Side-chain substitutions in a minibinder against a Streptomyces calmodulin-binding protein

The starting design is an 86-residue minibinder that lays its second and third helices across a mostly loop-built surface of a calmodulin-binding protein from an unclassified Streptomyces. All structures and binding effects described here are computed, not measured.

Target, possibly one domain of the protein: MWVSIGTLALTMGQSGQAGAVGDAAYFNMRDITGHNLVIEITRPEVIKEAGDIVRSGEPKVVIGRIIKRAASYNPQWDFHYNPDTISLADAAIEVCDATIPYVEDHLDEVGGPFLPGLYGCPWTGRLTAEVTPR

Starting binder: SRLAGLSKEEFRKEAKKDFERIKELLLKEYDGEYADQIENAFKLLEELLEKNANEEPSELYKRIMKIFENNFGGQPVYKEIIRILQ

A model of the two together, with the target as the first chain:
């Protein structure tokens, strides 16, 4: 399909010119406790990175700012990650790391000495799949 | 605890030994699905020891115990982790 040079270049340019447009994407994070938290992601470059990670199976730490309120796509937890704040890192071990149920059980302490700045970054967590929220 | 009362040099040596024992425990407990994450976490724990060689052992012990509590607290394996580190 290299014969349509103008069309191909326009198609490639569209892909390269597209701004942060489109719907949020949703990914499941499982941690070492076997619990799951759905992560909503709004930034296109992070959505692409998350999709690549799910396909590769690479263990990347999910970093996000905790909102102390249930989201409809996480009805079992009294918190969710702010979808605009998601990033992915190779490692994190101190300051923001805690398992999903540990955060739930200590949610009233989040944002003080425990998880300062409201950030969570469970090193035992990994993205397992892209999901369709209910 | 026995670690918190050691000299700075002995703390680093003994904590490193304890980390190896805990790493082996966790690799056994959680099979291959988490092996890469466990290896990475223990590399960072060893770096914590090296970068903080001058911190008082009692204070560094508290930081280490908090890391393990935040990540394994409420799980059966946590009791074994504590037994190794006390």
């Amino acid at each position: 399909m290299w014969v349509s040079i103008g069309t191909l270049a326009l198609t490639m340019g569209q892909s390269g010119q597209a701004g942060a447009v489109g719907d949020a994407a949703y990914f499941n994070m499982r941690d070492i406790t076997g619990h799951n938290l759905v992560i909503e992601i709004t930034r296109p470059e992070v959505i692409k990175e998350a999709g690549d990670i799910v396909r590769s199976g690479e263990p990347k730490v999910v970093i996000g700012r905790i909102i102390k309120r249930a989201a409809s796509y996480n009805p079992q937890w009294d918190f969710h990650y702010n979808p605009d704040t998601i990033s992915l890192a190779d490692a994190a071990i101190e300051v923001c790391d805690a398992t999903i149920p540990y955060v739930e059980d200590h949610l009233d302490e989040v944002g003080g000495p425990f998880l300062p700045g409201l950030y969570g970054c469970p090193w035992t967590g990994r993205l397992t799949a892209e999901v369709t929220p209910r | 605890s026995r670690l918190a009362g050691l000299s700075k040099e002995e703390f680093r040596k003994e904590a490193k030994k304890d980390f190896e024992r805990i790493k082996e425990l966790l690799l056994k407990e959680y099979d291959g699905e988490y092996a890469d994450q466990i290896e990475n976490a223990f590399k960072l724990l060893e770096e914590l020891l090296e970068k903080n060689a001058n911190e008082e052992p009692s204070e560094l012990y508290k930081r280490i115990m908090k890391i393990f509590e935040n990540n394994f607290g409420g799980q059966p394996v946590y009791k074994e982790i504590i037994r190794i580190l006390q």

Helix 2 runs from target R30 and I32, past W123, to A92 and I93. Helix 3 meets target E94, D97, T99, Y102 and F114. Each candidate is built on the best design so far, the template, and compared with it.

1. With Y34D, L44K, R63K and N70R together, predicted binding suffers. Binder D34 pairs with target R30 and R126, and the longer R70 reaches target Y102. However, R70 drops the backbone hydrogen bond to target D97, and binder K63 only grazes target E94, where arginine formed a salt bridge. No single substitution can be blamed.

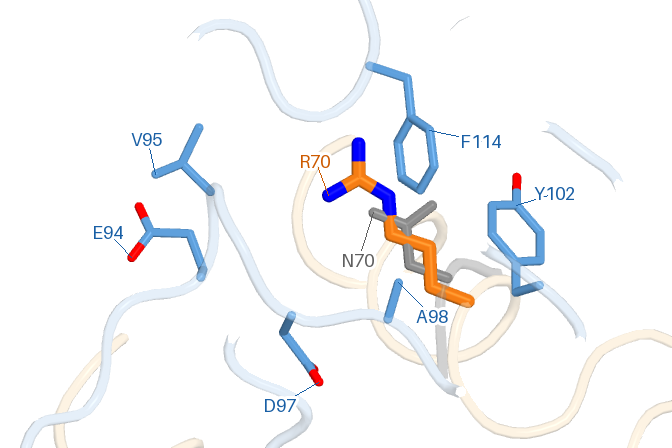
N70R near target E94, D97, Y102 and F114, with the old side chain gray, the new one orange and target residues blue. Only one of the repeated predictions is pictured each time, with dashes for its possible hydrogen bonds; the text goes by what most predictions agree on, which may be fewer bonds.

2. The E33Y, Q37L, A41M, N70F variant is predicted to bind the target worse. Binder F70 packs against target Y102 and F114, but the salt bridge from binder E33 to target R30 disappears, as do Q37's hydrogen bonds to the target backbone at W123 through G125. Greasier side chains apparently fail to repay these polar losses.

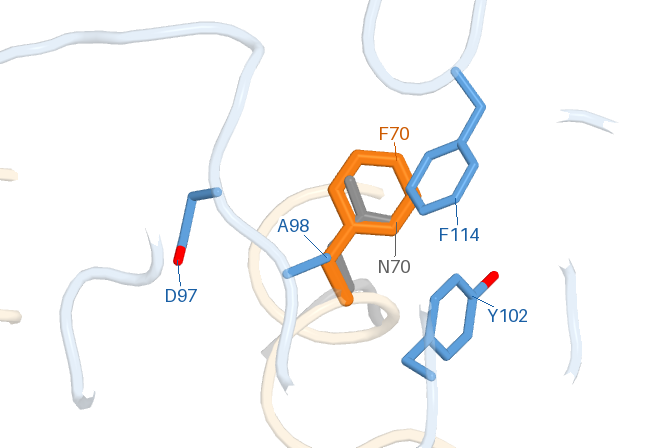
N70F with target D97, A98, Y102 and F114.

3. Consider L44N. Computed affinity is sharply lowered. The leucine covers target A91, A92 and I93, and with asparagine the binder finds no reliable placement. This template probably depends on that nonpolar contact.

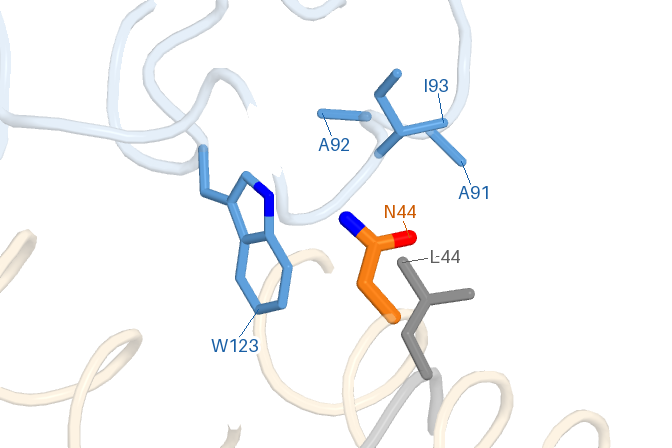
L44N with target A91, A92, I93 and W123.

4. As for Y34D alone, predicted binding suffers badly. The aspartate forms salt bridges with target R30 and R126, but gives up the tyrosine's packing on target D31 and I32 and its hydrogen bond to the D31 backbone. Binder Q37 also loses target W123. In this setting, the new charge pairs seem poor compensation.

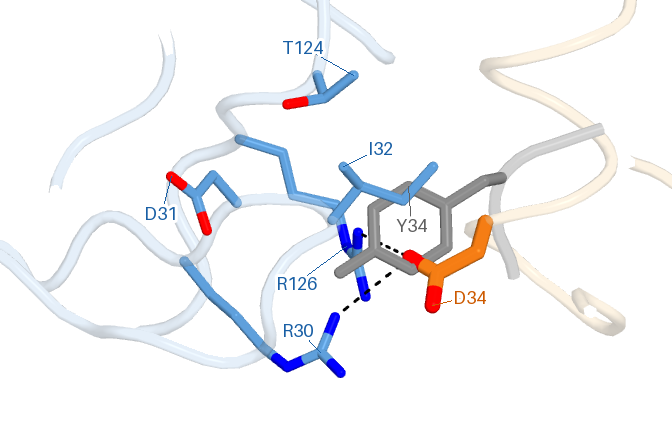
Y34D with target R30, D31, I32 and R126.

5. The Y30F variant is expected to bind worse. Both rings rest on target I32, so the contacts do not explain why removing the hydroxyl matters.

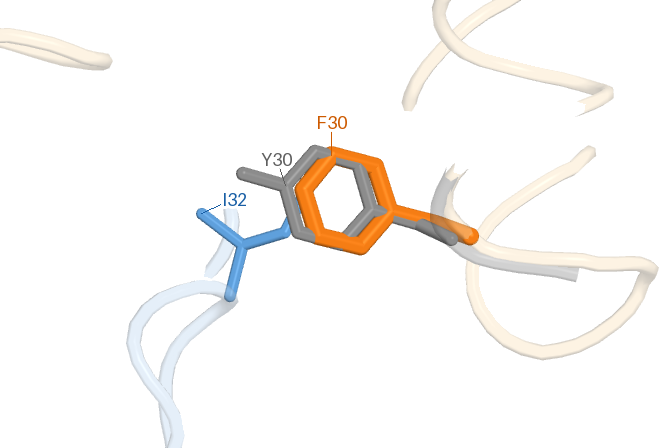
Y30F beside target I32.

6. Take Y30F, Q37R, I38T and F72V. Modelled affinity falls steeply. Binder V72 scarcely reaches target I32, whereas phenylalanine covered both I32 and W123. Binder R37 keeps its hydrogen bond to the target backbone only at G125 and sits against target R126, a like charge. Either could add to the cost of Y30F.

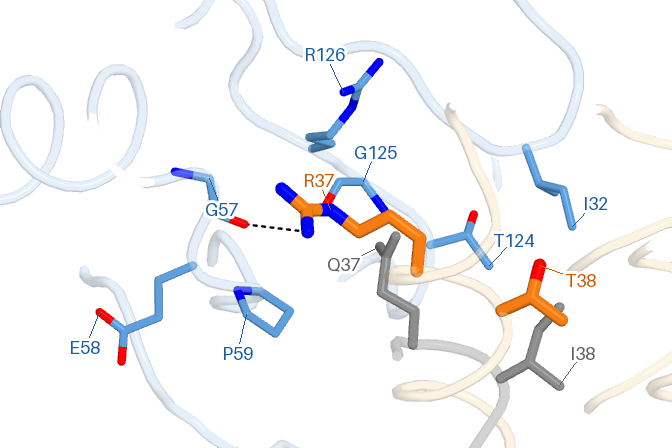
Q37R and I38T with target I32, P59, G125 and R126.

7. With Y34D, Q37I, L44N and Q75E, predicted binding suffers greatly, and the binding mode is uncertain. Two of these are already costly alone, and isoleucine cannot make the side-chain hydrogen bonds that binder Q37 offers the target backbone.

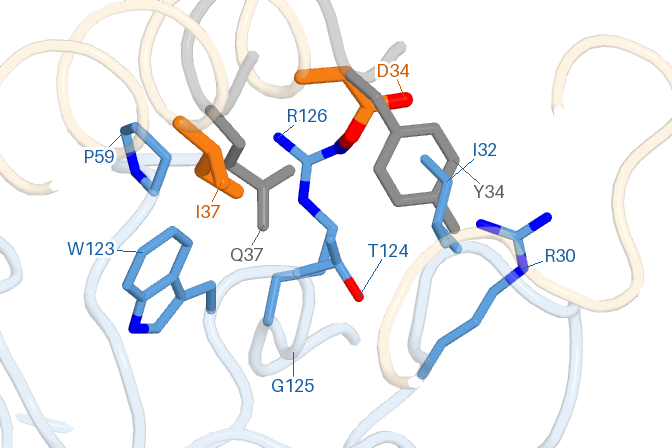
Q37I and Y34D with target R30, I32, W123 and R126.

8. The Y30T, I38K, I67F, E69Y variant is predicted to bind far worse. It has no trustworthy docked structure, so explanations are tentative. The substitutions disturb binder Y30's contact with target I32, I67's fit against target I93 and E94, and E69's hydrogen bond to target Y102.

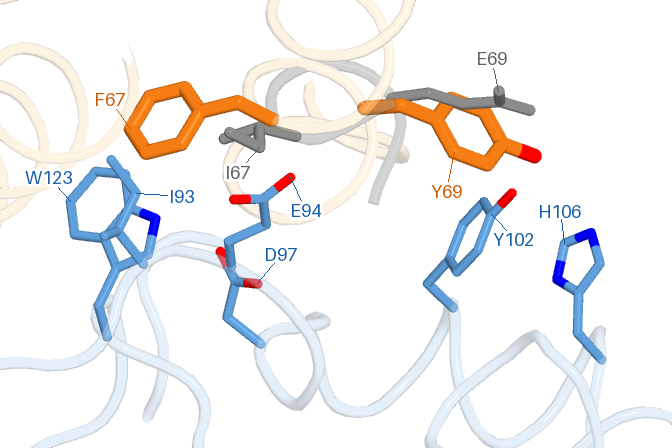
E69Y and I67F, overlaid on the template's pose, with target I93, E94 and Y102.

9. Consider Y30M. Expected affinity is greatly lowered, and the binder's position becomes doubtful. A flexible chain replaces the ring on target I32. Since phenylalanine also falls short, hydrophobicity alone seems insufficient here.

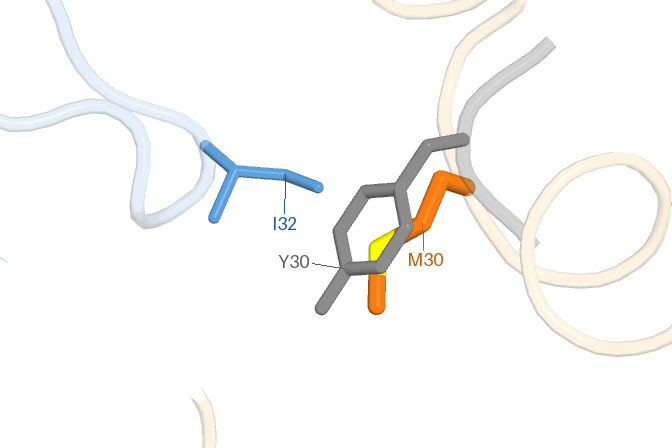
Y30M beside target I32.

10. For E33I, L44F, L45Y and L48A, predicted binding is much poorer, with no dependable model of the complex. Isoleucine removes the charge facing target R30, while the new rings may crowd the patch around target I93 that binder L44 and L45 occupy.

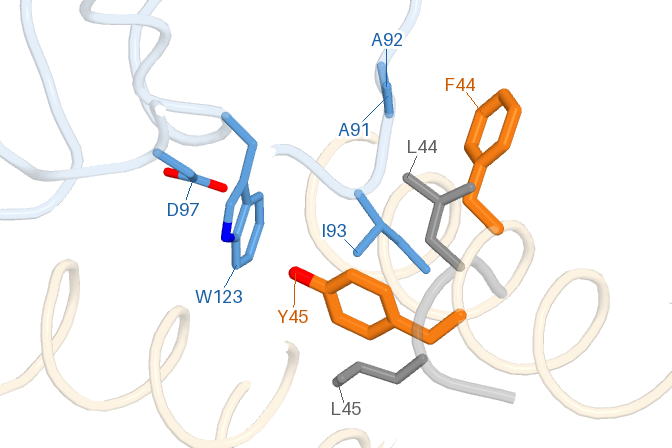
L44F and L45Y with target A91, A92, I93 and W123.

11. The E33H, I38V, A41L, N70Q variant is computed to bind far worse. Its placement is unresolved. Losing binder E33's charge, enlarging A41 against target W123, or lengthening the amide that bonds to the target D97 backbone could each contribute.

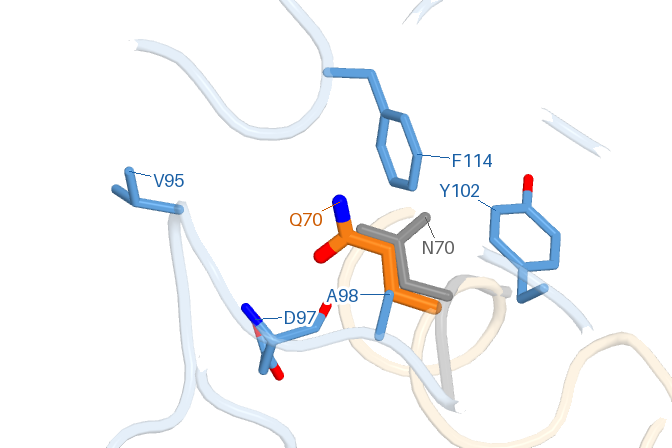
N70Q, overlaid on the template's pose, with target D97, A98, Y102 and F114.

12. Take L44M, R63H, I67S and E69N. Predicted affinity drops sharply, and no convincing arrangement emerges. Binder R63 and I67 both engage target E94, by charge and packing respectively; mostly neutral histidine and small serine would plausibly weaken both interactions.

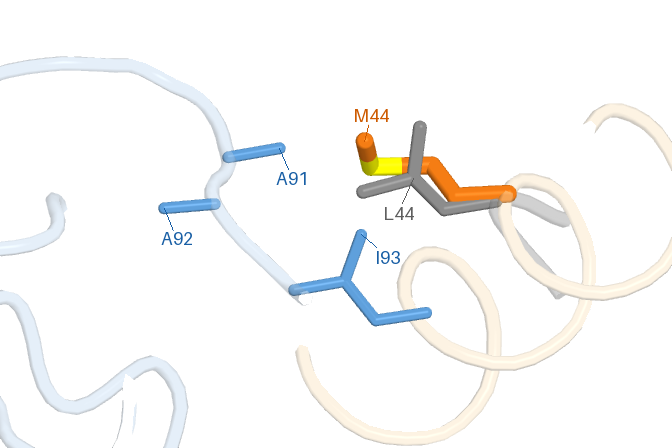
L44M, overlaid on the template's pose, with target A91, A92 and I93.

13. With N71V, modelled binding suffers severely, and the binder cannot be placed with confidence. The asparagine hydrogen-bonds to target D97 and W123. Valine has no polar side-chain atoms and is a poorer helix former, either of which could explain the loss.

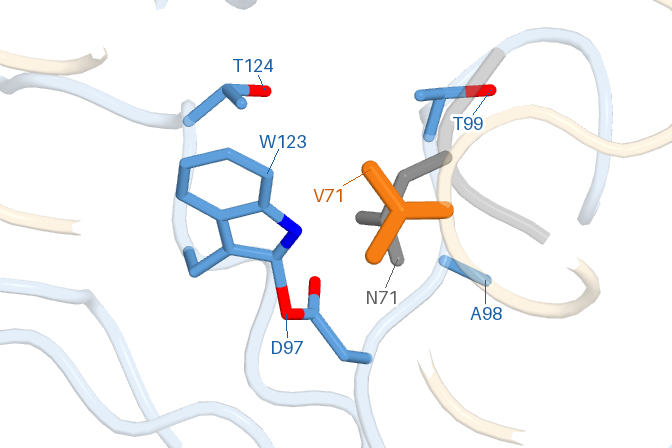
N71V with target D97, T99 and W123.

14. The Y34D, A41F, L44N, N70R variant is predicted to bind better, and becomes the template. The binder shifts: F41 packs on target W123 and T124, and binder N44, L45 and I67 also gather on W123. Binder D34 pairs with target R30, while R70 lies against target Y102 and F114 and hydrogen-bonds to the E94 backbone. Y34D and L44N are each very costly alone, so the new setting presumably accommodates them. The F41 ring is a tempting explanation, but no candidate isolates it.

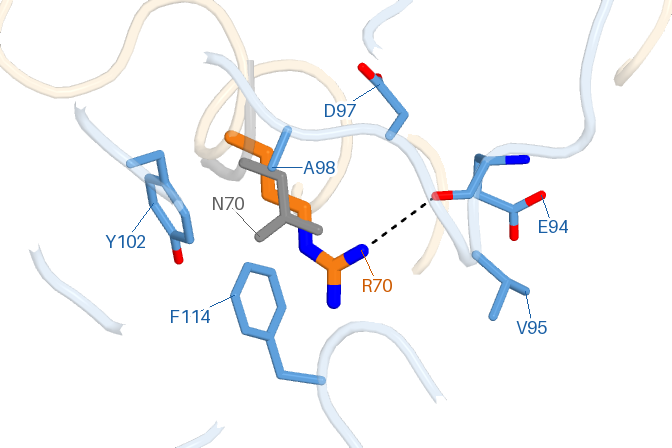
N70R with target E94, D97, Y102 and F114.

15. Consider L45P. Relative to the new template, predicted affinity is lowered. Leucine packs on target W123, whereas proline makes no lasting contact and probably distorts helix 2. The binder moves, its N44 leaves W123, and its R63 loses the salt bridge to target E94.

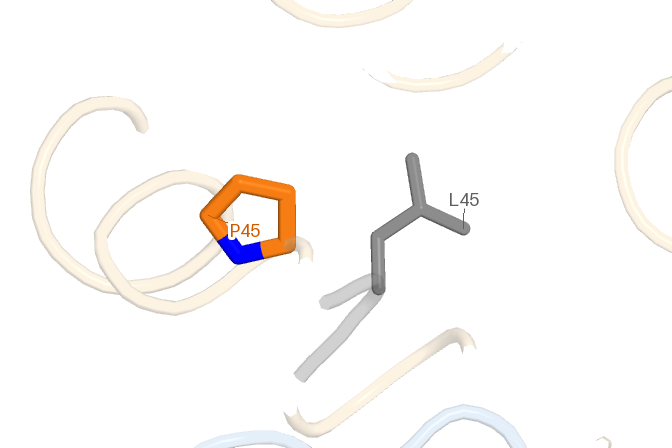
L45P, with the previous binder overlaid on the new pose and no target residue near enough to draw.

16. As for N40D, predicted binding improves, and the substitution is carried forward. Asparagine touches target P59 and hydrogen-bonds to the W123 backbone; aspartate instead forms a salt bridge with target R126, which binder Q37 stops hydrogen-bonding. A carboxylate of nearly the same size apparently suits this basic neighborhood better.

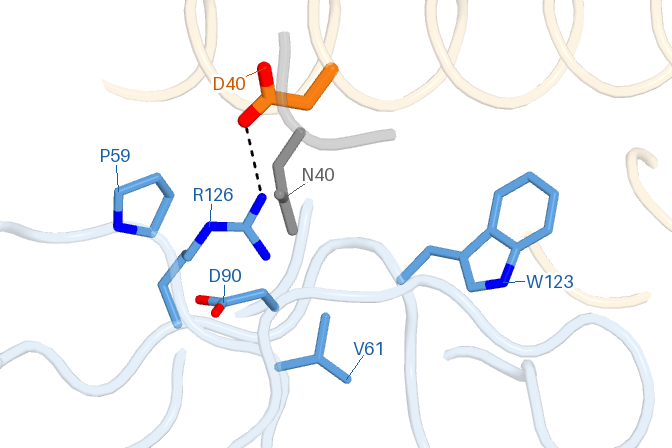
N40D with target P59, W123 and R126.

17. The G73Y variant is expected to bind about as well, so the template stays. The tyrosine packs on target Y102, which glycine only brushes, but binder F41 loses target T124 and binder N71 loses its backbone hydrogen bond to target T99. Gains and losses may cancel.

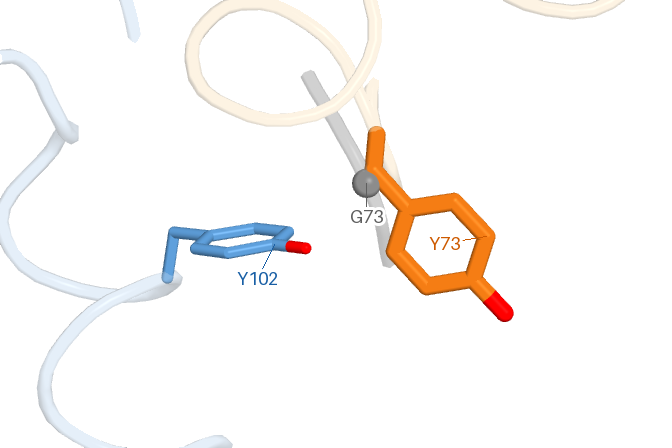
G73Y beside target Y102.

The best design is candidate 16, carrying Y34D, N40D, A41F, L44N and N70R. It is predicted to bind far better than the start, with a confidently modelled interface.

Final binder: SRLAGLSKEEFRKEAKKDFERIKELLLKEYDGEDADQIEDFFKNLEELLEKNANEEPSELYKRIMKIFERNFGGQPVYKEIIRILQ

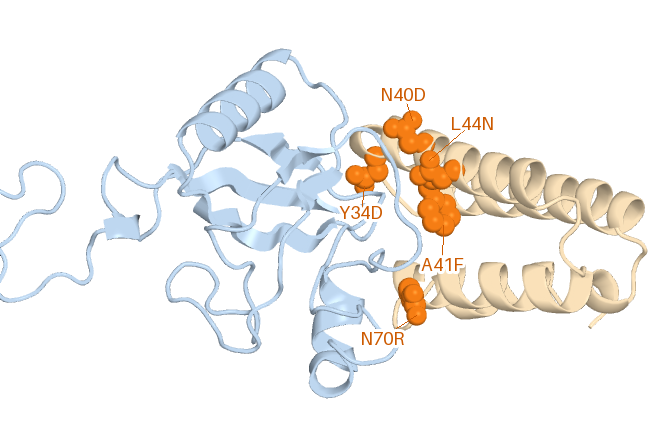
The final complex, with the target pale blue, the binder pale orange and side chains that differ from the start as orange spheres.

The predictions favor a binder that surrounds target W123 with nonpolar side chains, here F41, L45 and I67, with the smaller N44 alongside. Binder I38 and F72 cover target I32. Around that core, charges are complementary: binder E33 and D34 face target R30, D40 faces R126, and R63 faces E94. Of these, D40 has the clearest support as a single substitution. Binder Q37 and N71 supply amides for the target T124 backbone and D97, while E69 and the long R70 engage target Y102.

The predictions disfavor replacing binder Y30 with phenylalanine or methionine, N71 with valine, or L45 with proline, and an added ring at binder position 73 brings no net gain. Aspartate at 34 and asparagine at 44 are disfavored singly on the starting design, and are favored only as part of a combination that includes F41 and R70.